The starting design is an antibody Fv directed at the UPF0298 protein SPy_0397/M5005_Spy0329 of Streptococcus pyogenes serotype M1. It sits on a surface rich in lysine and arginine. All structures and binding effects described here come from calculation, not experiment.

Target sequence: MFQKQERIGLVVYLYYNRDARKLSKFGDLYYHSKRSRYLIIYINKNDLDTKLEEMRRLKCVKDIRPSAFDDIDRQFVGNLHRDETNNHQKG

Starting design: VH: QITLKESGPTLVKPTQTLTLTCTVSGFSLTDYSVNWIRQPPGKALEWLGVIFIDDSKKYNAAFMSRLTITKDNSKNQVVLTMNNMDPVDTATYYCARGRMEDPLGGFDYWGQGTLVTVSS VL: DIQMTQSPSSLSASVGDRVTITCKASQDVDDDVAWYQQKPGKAPKLLIYDASNRFTGVPDRFSGSGYGTDFTFTISSLQPEDIATYFCQQGLYLPLTFGQGTKLEIK

Numbering runs sequentially along each chain. Antibody residues are marked VH or VL, and unmarked residues belong to the target.

In CDR-H2, VH Phe52 rests against the target's Tyr15, VH Asp54 forms a salt bridge with Lys62, and VH Lys58 hydrogen-bonds to the backbone of Val61. CDR-H3 reaches Tyr16, Arg18 and Lys59. In CDR-L3, VL Leu92 and VL Leu94 pair backbone to backbone with Lys59 and Arg57, while VL Asp32 in CDR-L1 bridges to Lys22 and Lys59. Each candidate is ranked against the parent sequence, meaning the best design so far.

## VH Phe52Leu and Gly105Glu

What happens when VH Phe52Leu removes a ring from CDR-H2 and VH Gly105Glu adds an acid to CDR-H3? The pair is predicted to be neutral, so the parent sequence stays. Leucine lies against Tyr15 as phenylalanine does, which suggests that this contact does not require a ring. The glutamate, like the glycine, only grazes Lys59 and forms no salt bridge. Elsewhere, VH Ser56 settles against Tyr15 and the backbone of VH Met100 bonds to Arg18, with no net benefit.

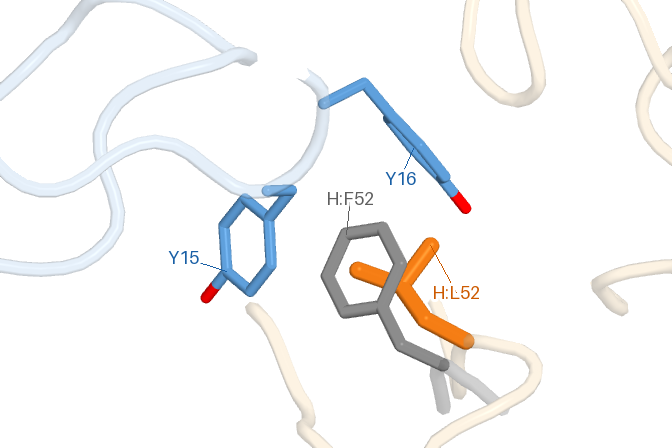
VH Phe52Leu beside target Tyr15 and Tyr16, with the old side chain in gray, the new one in orange and target residues in blue. Each close-up shows one of several predicted models, with close polar atoms joined by dashes; only those that persist from model to model count as bonds in the text.

## VL Leu94Tyr

How does a larger, aromatic residue fare in CDR-L3, as VL Leu94Tyr? Predicted binding is about unchanged, and the mutation is not kept. The leucine bonds through its backbone to Arg57 and leans on Lys59. The tyrosine variant cannot be placed reliably, so its contacts offer no explanation.

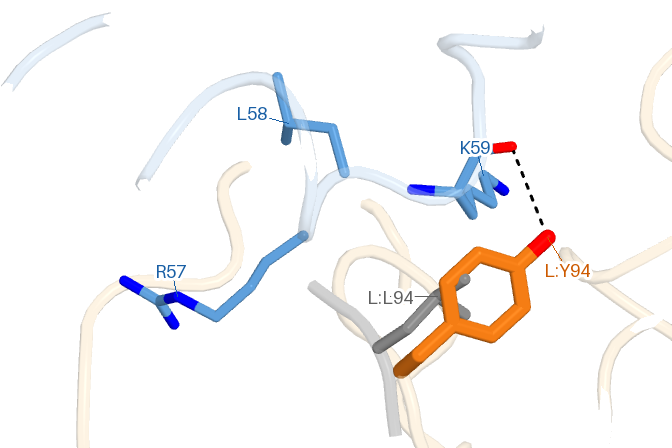
VL Leu94Tyr with target Arg57, Leu58 and Lys59.

## VH Phe52Val and Glu101Trp

What if VH Phe52Val takes bulk from CDR-H2 while VH Glu101Trp adds it to CDR-H3? The calculation has no real preference, and the parent sequence stands. There, the phenylalanine meets Tyr15 and the glutamate bonds to Arg18 through its backbone, something other residues could in principle also do. Whether these contacts survive is unknown, because the candidate's pose is uncertain.

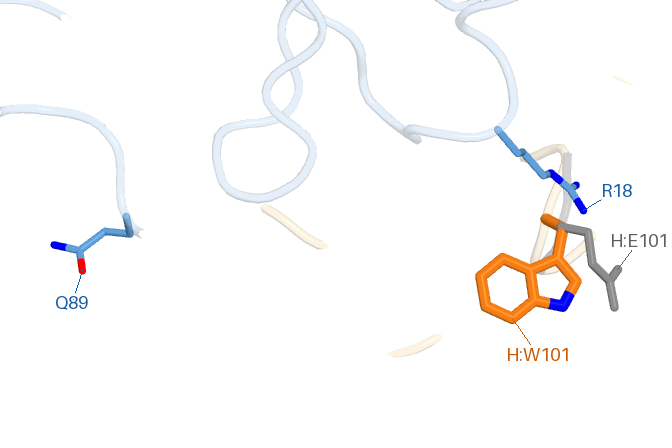
VH Glu101Trp with target Arg18 and Gln89.

## VH Ser56Tyr and VL Tyr93Met

Suppose CDR-H2 gains a tyrosine through VH Ser56Tyr and CDR-L3 gives one up through VL Tyr93Met: what follows? The predicted effect is neutral, and neither mutation is carried forward. The original serine only brushes Tyr15 and Lys62, whereas VL Tyr93 hydrogen-bonds to Lys25 and Glu54 and lies along Arg57 and Leu58. Methionine has no hydroxyl for such bonds. Without a dependable structure, we cannot tell whether both changes are harmless or one offsets the other.

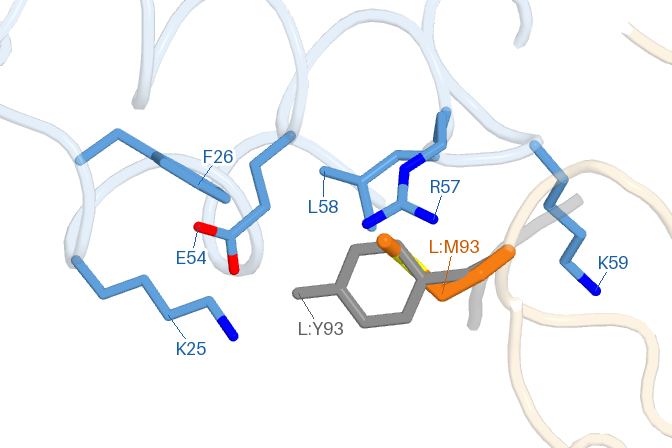
VL Tyr93Met among target Lys25, Phe26, Glu54, Arg57, Leu58 and Lys59.

## VH Pro103Ile

What does VH Pro103Ile do, exchanging a rigid ring in CDR-H3 for a branched side chain? This candidate is predicted to bind more tightly and becomes the parent sequence. The proline rests on Tyr16, yet the isoleucine scarcely reaches Arg18, so its own contacts do not explain the gain.

The wider interface shifts. VL Asp31 gains a salt bridge to Arg21 and VL Leu96 meets Lys59, while Lys59 loses its salt bridges to VH Asp102 and VL Asp32 and its packing with VH Leu104. Since proline restricts the backbone, replacing it may let the Fv seat differently.

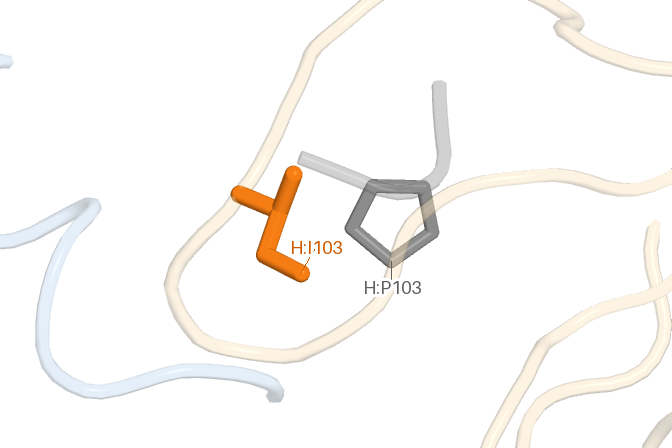
VH Pro103Ile, with the old binder laid onto the new pose and no target residue near enough to draw.

## VL Gly91Phe

How does CDR-L3 respond when VL Gly91Phe puts a ring where there is no side chain? The mutation is disfavored by the calculation and is dropped. Both residues make only marginal contact with Lys59. VH Asp102 gains a salt bridge to Arg18 and VH Ile103 meets Arg21, but VH Arg99 comes close to the similarly charged Lys59. That repulsion, or the loss of glycine's backbone freedom, may outweigh the gains.

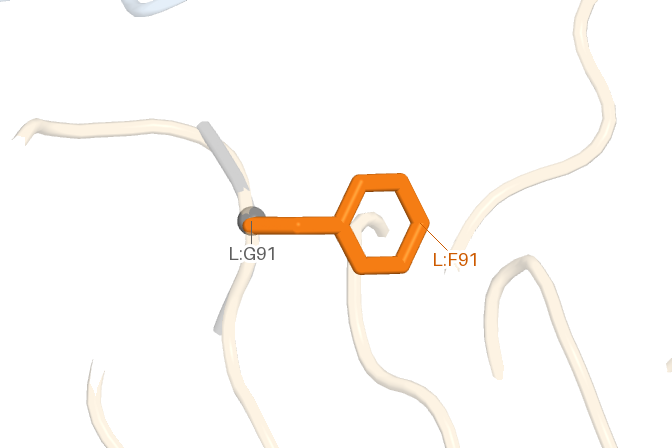
VL Gly91Phe, with no target residue near enough to draw.

## VH Ser56Val

What comes of making a small CDR-H2 residue hydrophobic with VH Ser56Val? The predicted effect is negative, so serine stays. Valine packs against Tyr15, which serine only skims, and VH Asp102 gains contact with Arg18. However, VH Lys58 loses its hydrogen bond to the Val61 backbone, and VH Arg99 again approaches Lys59. Closer local packing seems to come at the expense of the polar arrangement around it.

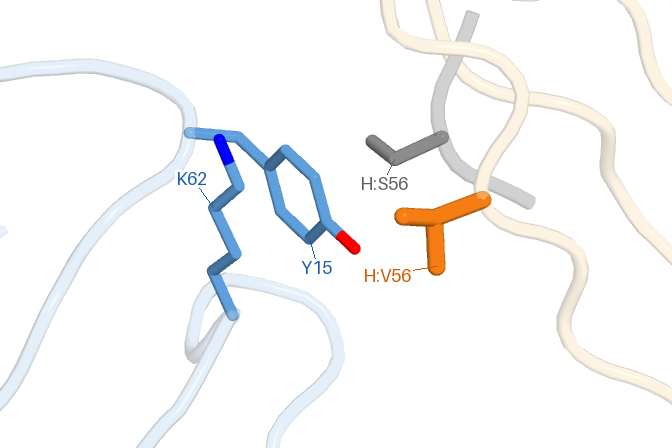
VH Ser56Val with target Tyr15 and Lys62.

## VL Asp32Gln and Leu96Glu

What if a negative charge moves from CDR-L1 to CDR-L3, through VL Asp32Gln and VL Leu96Glu? By the model, this candidate is about as likely to bind as the parent sequence, which is retained. The glutamine hydrogen-bonds to Lys22, which the aspartate now hardly reaches. The glutamate keeps leucine's packing against Lys59 and adds a salt bridge.

The heavy chain gains some packing too, but VH Lys58 lets go of Val61, VL Asp31 of Arg21 and VL Leu92 of Lys22. Gains and losses appear to cancel.

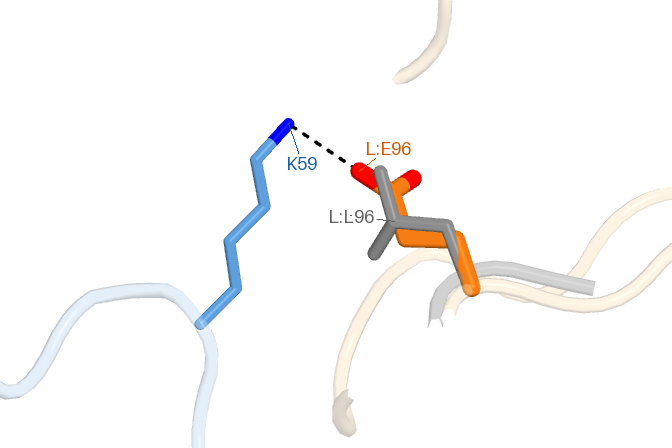
VL Leu96Glu with target Lys59.

## VH Met100Gly

What is the effect of removing a CDR-H3 side chain altogether, with VH Met100Gly? It is predicted to be beneficial, and glycine enters the parent sequence. Methionine has no consistent contact with the target, and glycine only brushes Tyr16, so direct contacts explain little. Less bulk or a freer backbone may help the neighboring loop residues find their partners.

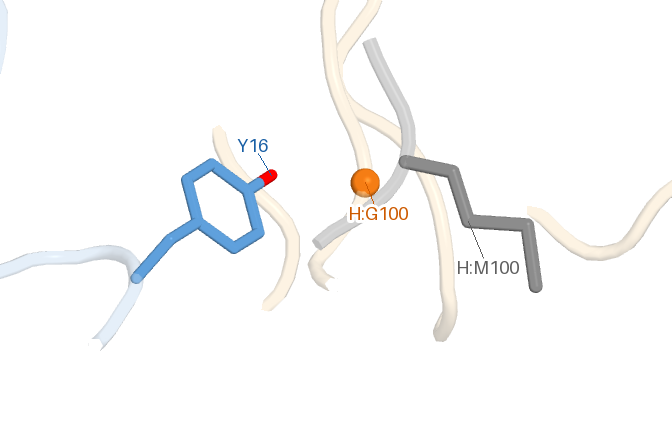
VH Met100Gly with target Tyr16.

## VH Gly100Ile and Leu104Ser

How does redistributing bulk along CDR-H3 turn out, with VH Gly100Ile and VH Leu104Ser? The candidate is predicted to bind more weakly and is set aside. Isoleucine has no more hold on Tyr16 than glycine has, while serine trades leucine's faint contact with Arg18 for a hydrogen bond to Lys22.

Despite some new contacts elsewhere, VH Arg99 loses its backbone bond to Tyr16 and its salt bridge to Asp19, though it also escapes the like charge of Arg18. This fits the idea that glycine helps the adjacent backbone, but neither mutation can be blamed alone.

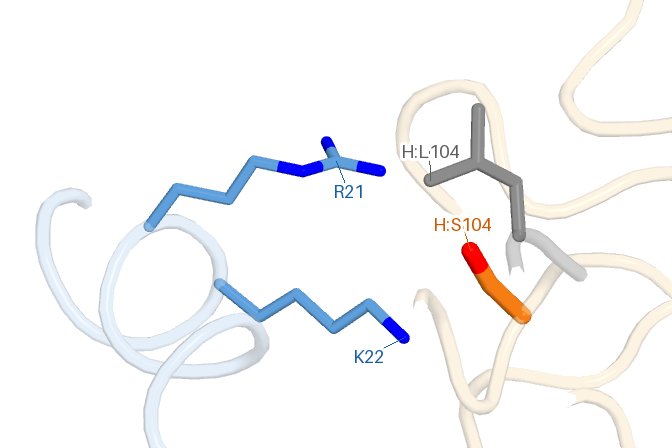
VH Leu104Ser with target Arg21 and Lys22, the old binder laid onto the new pose.

## VH Glu101Val

What happens when VH Glu101Val replaces a CDR-H3 acid with a short hydrophobic residue? The calculation finds little difference, and glutamate remains. In the current parent sequence, it lies against Tyr16 and Asn17, bonds to the Asn17 backbone and forms a salt bridge with Arg37. Valine keeps only a light touch on Tyr16, and VL Asp50 also loses its bridge to Arg18.

In return, VH Arg99 moves away from Arg18 and VL Leu94 packs against Arg57. These changes may compensate, especially as exposed salt bridges often contribute little in water.

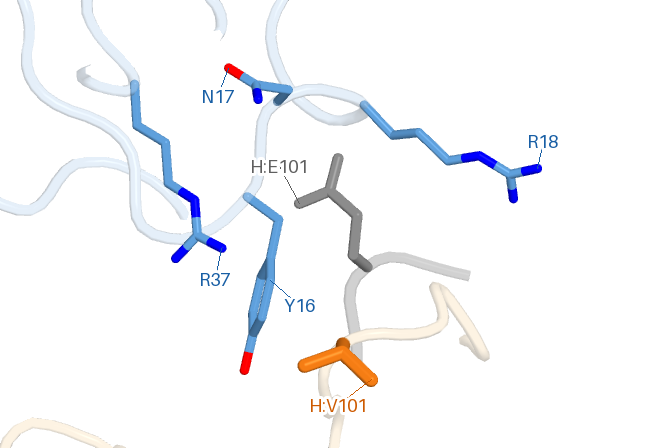
VH Glu101Val with target Tyr16, Asn17, Arg18 and Arg37.

## VL Tyr93Asp

How does another acid fare against this basic target, placed in CDR-L3 as VL Tyr93Asp? It is predicted to be strongly deleterious and is not kept. The tyrosine hydrogen-bonds to Lys25 and Glu54 and lies across Glu54, Arg57 and Leu58. No trustworthy pose is available for the variant, but aspartate is probably too short to cover that patch, and its charge could repel Glu54. The earlier methionine, long and uncharged, would avoid both problems, although it comes paired with another mutation.

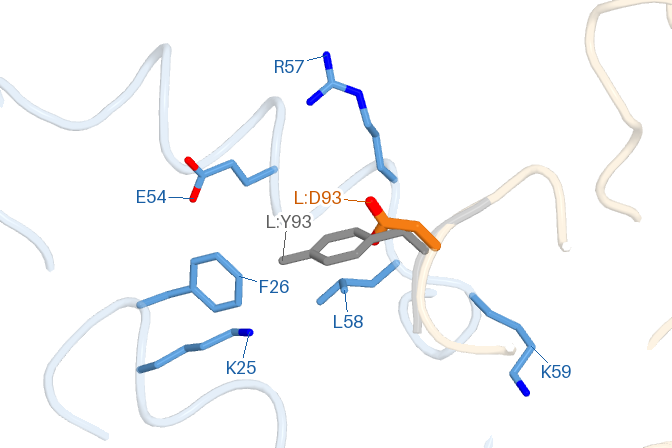
VL Tyr93Asp among target Lys25, Phe26, Glu54, Arg57, Leu58 and Lys59.

## VH Ser33Glu and Ser56Asp

What about acids in CDR-H1 and CDR-H2, through VH Ser33Glu and VH Ser56Asp? The predicted effect is large and positive, and both join the parent sequence. Where VH Ser33 hardly meets Tyr16, the longer glutamate hydrogen-bonds to it and forms a salt bridge with Lys59. The aspartate preserves the hydrogen bond that VH Ser56 now makes to Tyr15 and adds packing there.

VH Phe52 also gains contact with Lys59, while VL Asp50 loses its bridge to Arg18. The acids plausibly suit the hydroxyl and amine groups facing them, but their separate shares of the gain are unknown.

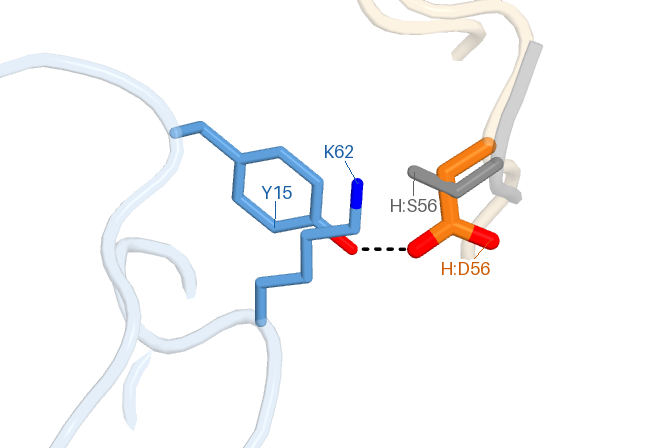
VH Ser56Asp with target Tyr15 and Lys62.

## VH Ile53Pro

What does constraining the CDR-H2 backbone with VH Ile53Pro bring? The mutation is predicted to be neutral, so isoleucine is retained. Both residues sit against Tyr16, suggesting that either nonpolar surface serves. VH Arg99, VH Gly100 and VH Glu101 all gain contacts with Arg18, without a clear effect on the ranking.

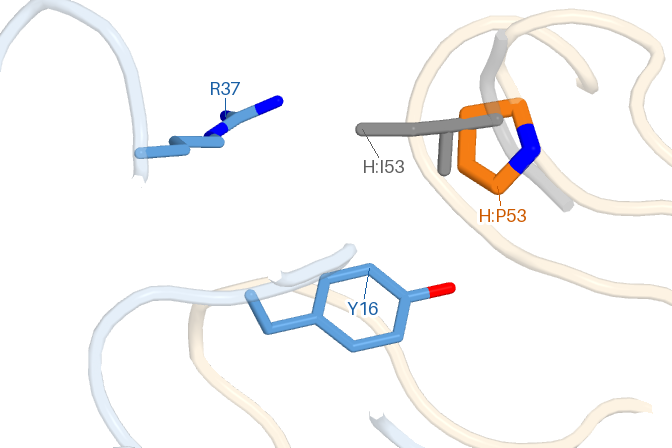
VH Ile53Pro with target Tyr16 and Arg37.

## VL Leu94Tyr in a new background

How does VL Leu94Tyr fare now that the heavy chain has changed? This time the candidate is less likely to bind, by the model, and leucine stays. Tyrosine preserves the backbone bond to Arg57 and the packing against Lys59, and adds contact with Leu58 and a hydrogen bond to the Lys59 backbone.

Across the interface, though, VH Phe52 loses Lys59, and VH Lys58 loses both Tyr15 and Val61. The larger ring may disturb a CDR-H2 arrangement that is less developed in the starting design, where the same mutation is neutral.

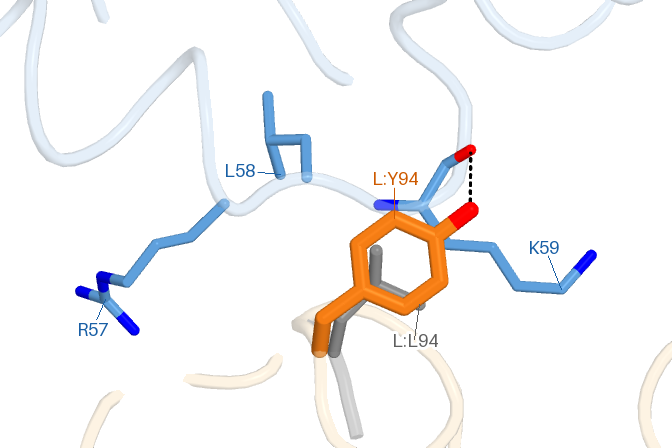
VL Leu94Tyr beside target Arg57, Leu58 and Lys59.

## What the target asks of a binder

The best design in the series carries VH Ser33Glu, VH Ser56Asp, VH Met100Gly and VH Pro103Ile, with VL unchanged. It is predicted to bind far more tightly than the starting design, and its interface is modelled with confidence.

Final design: VH: QITLKESGPTLVKPTQTLTLTCTVSGFSLTDYEVNWIRQPPGKALEWLGVIFIDDDKKYNAAFMSRLTITKDNSKNQVVLTMNNMDPVDTATYYCARGRGEDILGGFDYWGQGTLVTVSS VL: DIQMTQSPSSLSASVGDRVTITCKASQDVDDDVAWYQQKPGKAPKLLIYDASNRFTGVPDRFSGSGYGTDFTFTISSLQPEDIATYFCQQGLYLPLTFGQGTKLEIK

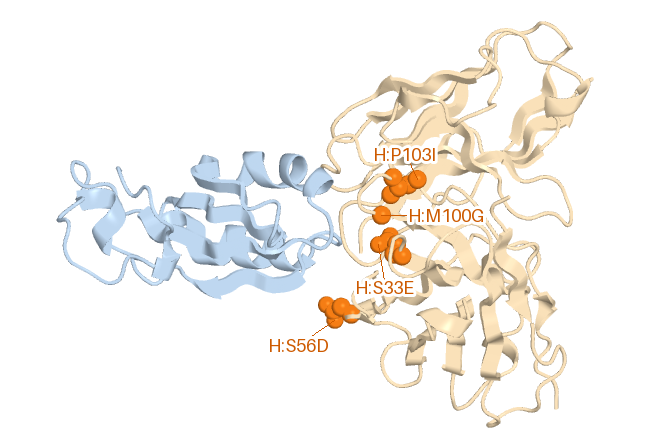
The whole final complex, with the target in pale blue, the binder in pale orange and side chains that differ from the start as orange spheres.

The predictions favor a binder that surrounds the target's Tyr15, Tyr16 and Lys59. In VH, that means acids at 33 and 56, favored as a pair, and nonpolar side chains at 52 and 53. Beside them, VH Asp54 pairs with Lys62 and VH Lys58 bonds to the Val61 backbone. In CDR-H3, glycine at 100 and isoleucine over proline at 103 are preferred, probably for loop shape. VH Arg99 and VH Glu101 make the direct contacts there, although the glutamate is replaceable.

In VL, the favored design sets aspartates at 30, 31, 32 and 50 against the helical Arg21, Lys22 and Lys25. Leucines at 92, 94 and 96 hold the stretch from Arg57 to Lys59, and position 93 appears to want a large, uncharged residue such as tyrosine.

The calculations disfavor aspartate at VL 93, phenylalanine at VL 91, valine at VH 56 and, with the final heavy chain, tyrosine at VL 94. They favor negative charge where it can reach a suitable partner, and added contacts tend not to pay when existing ones are lost in exchange.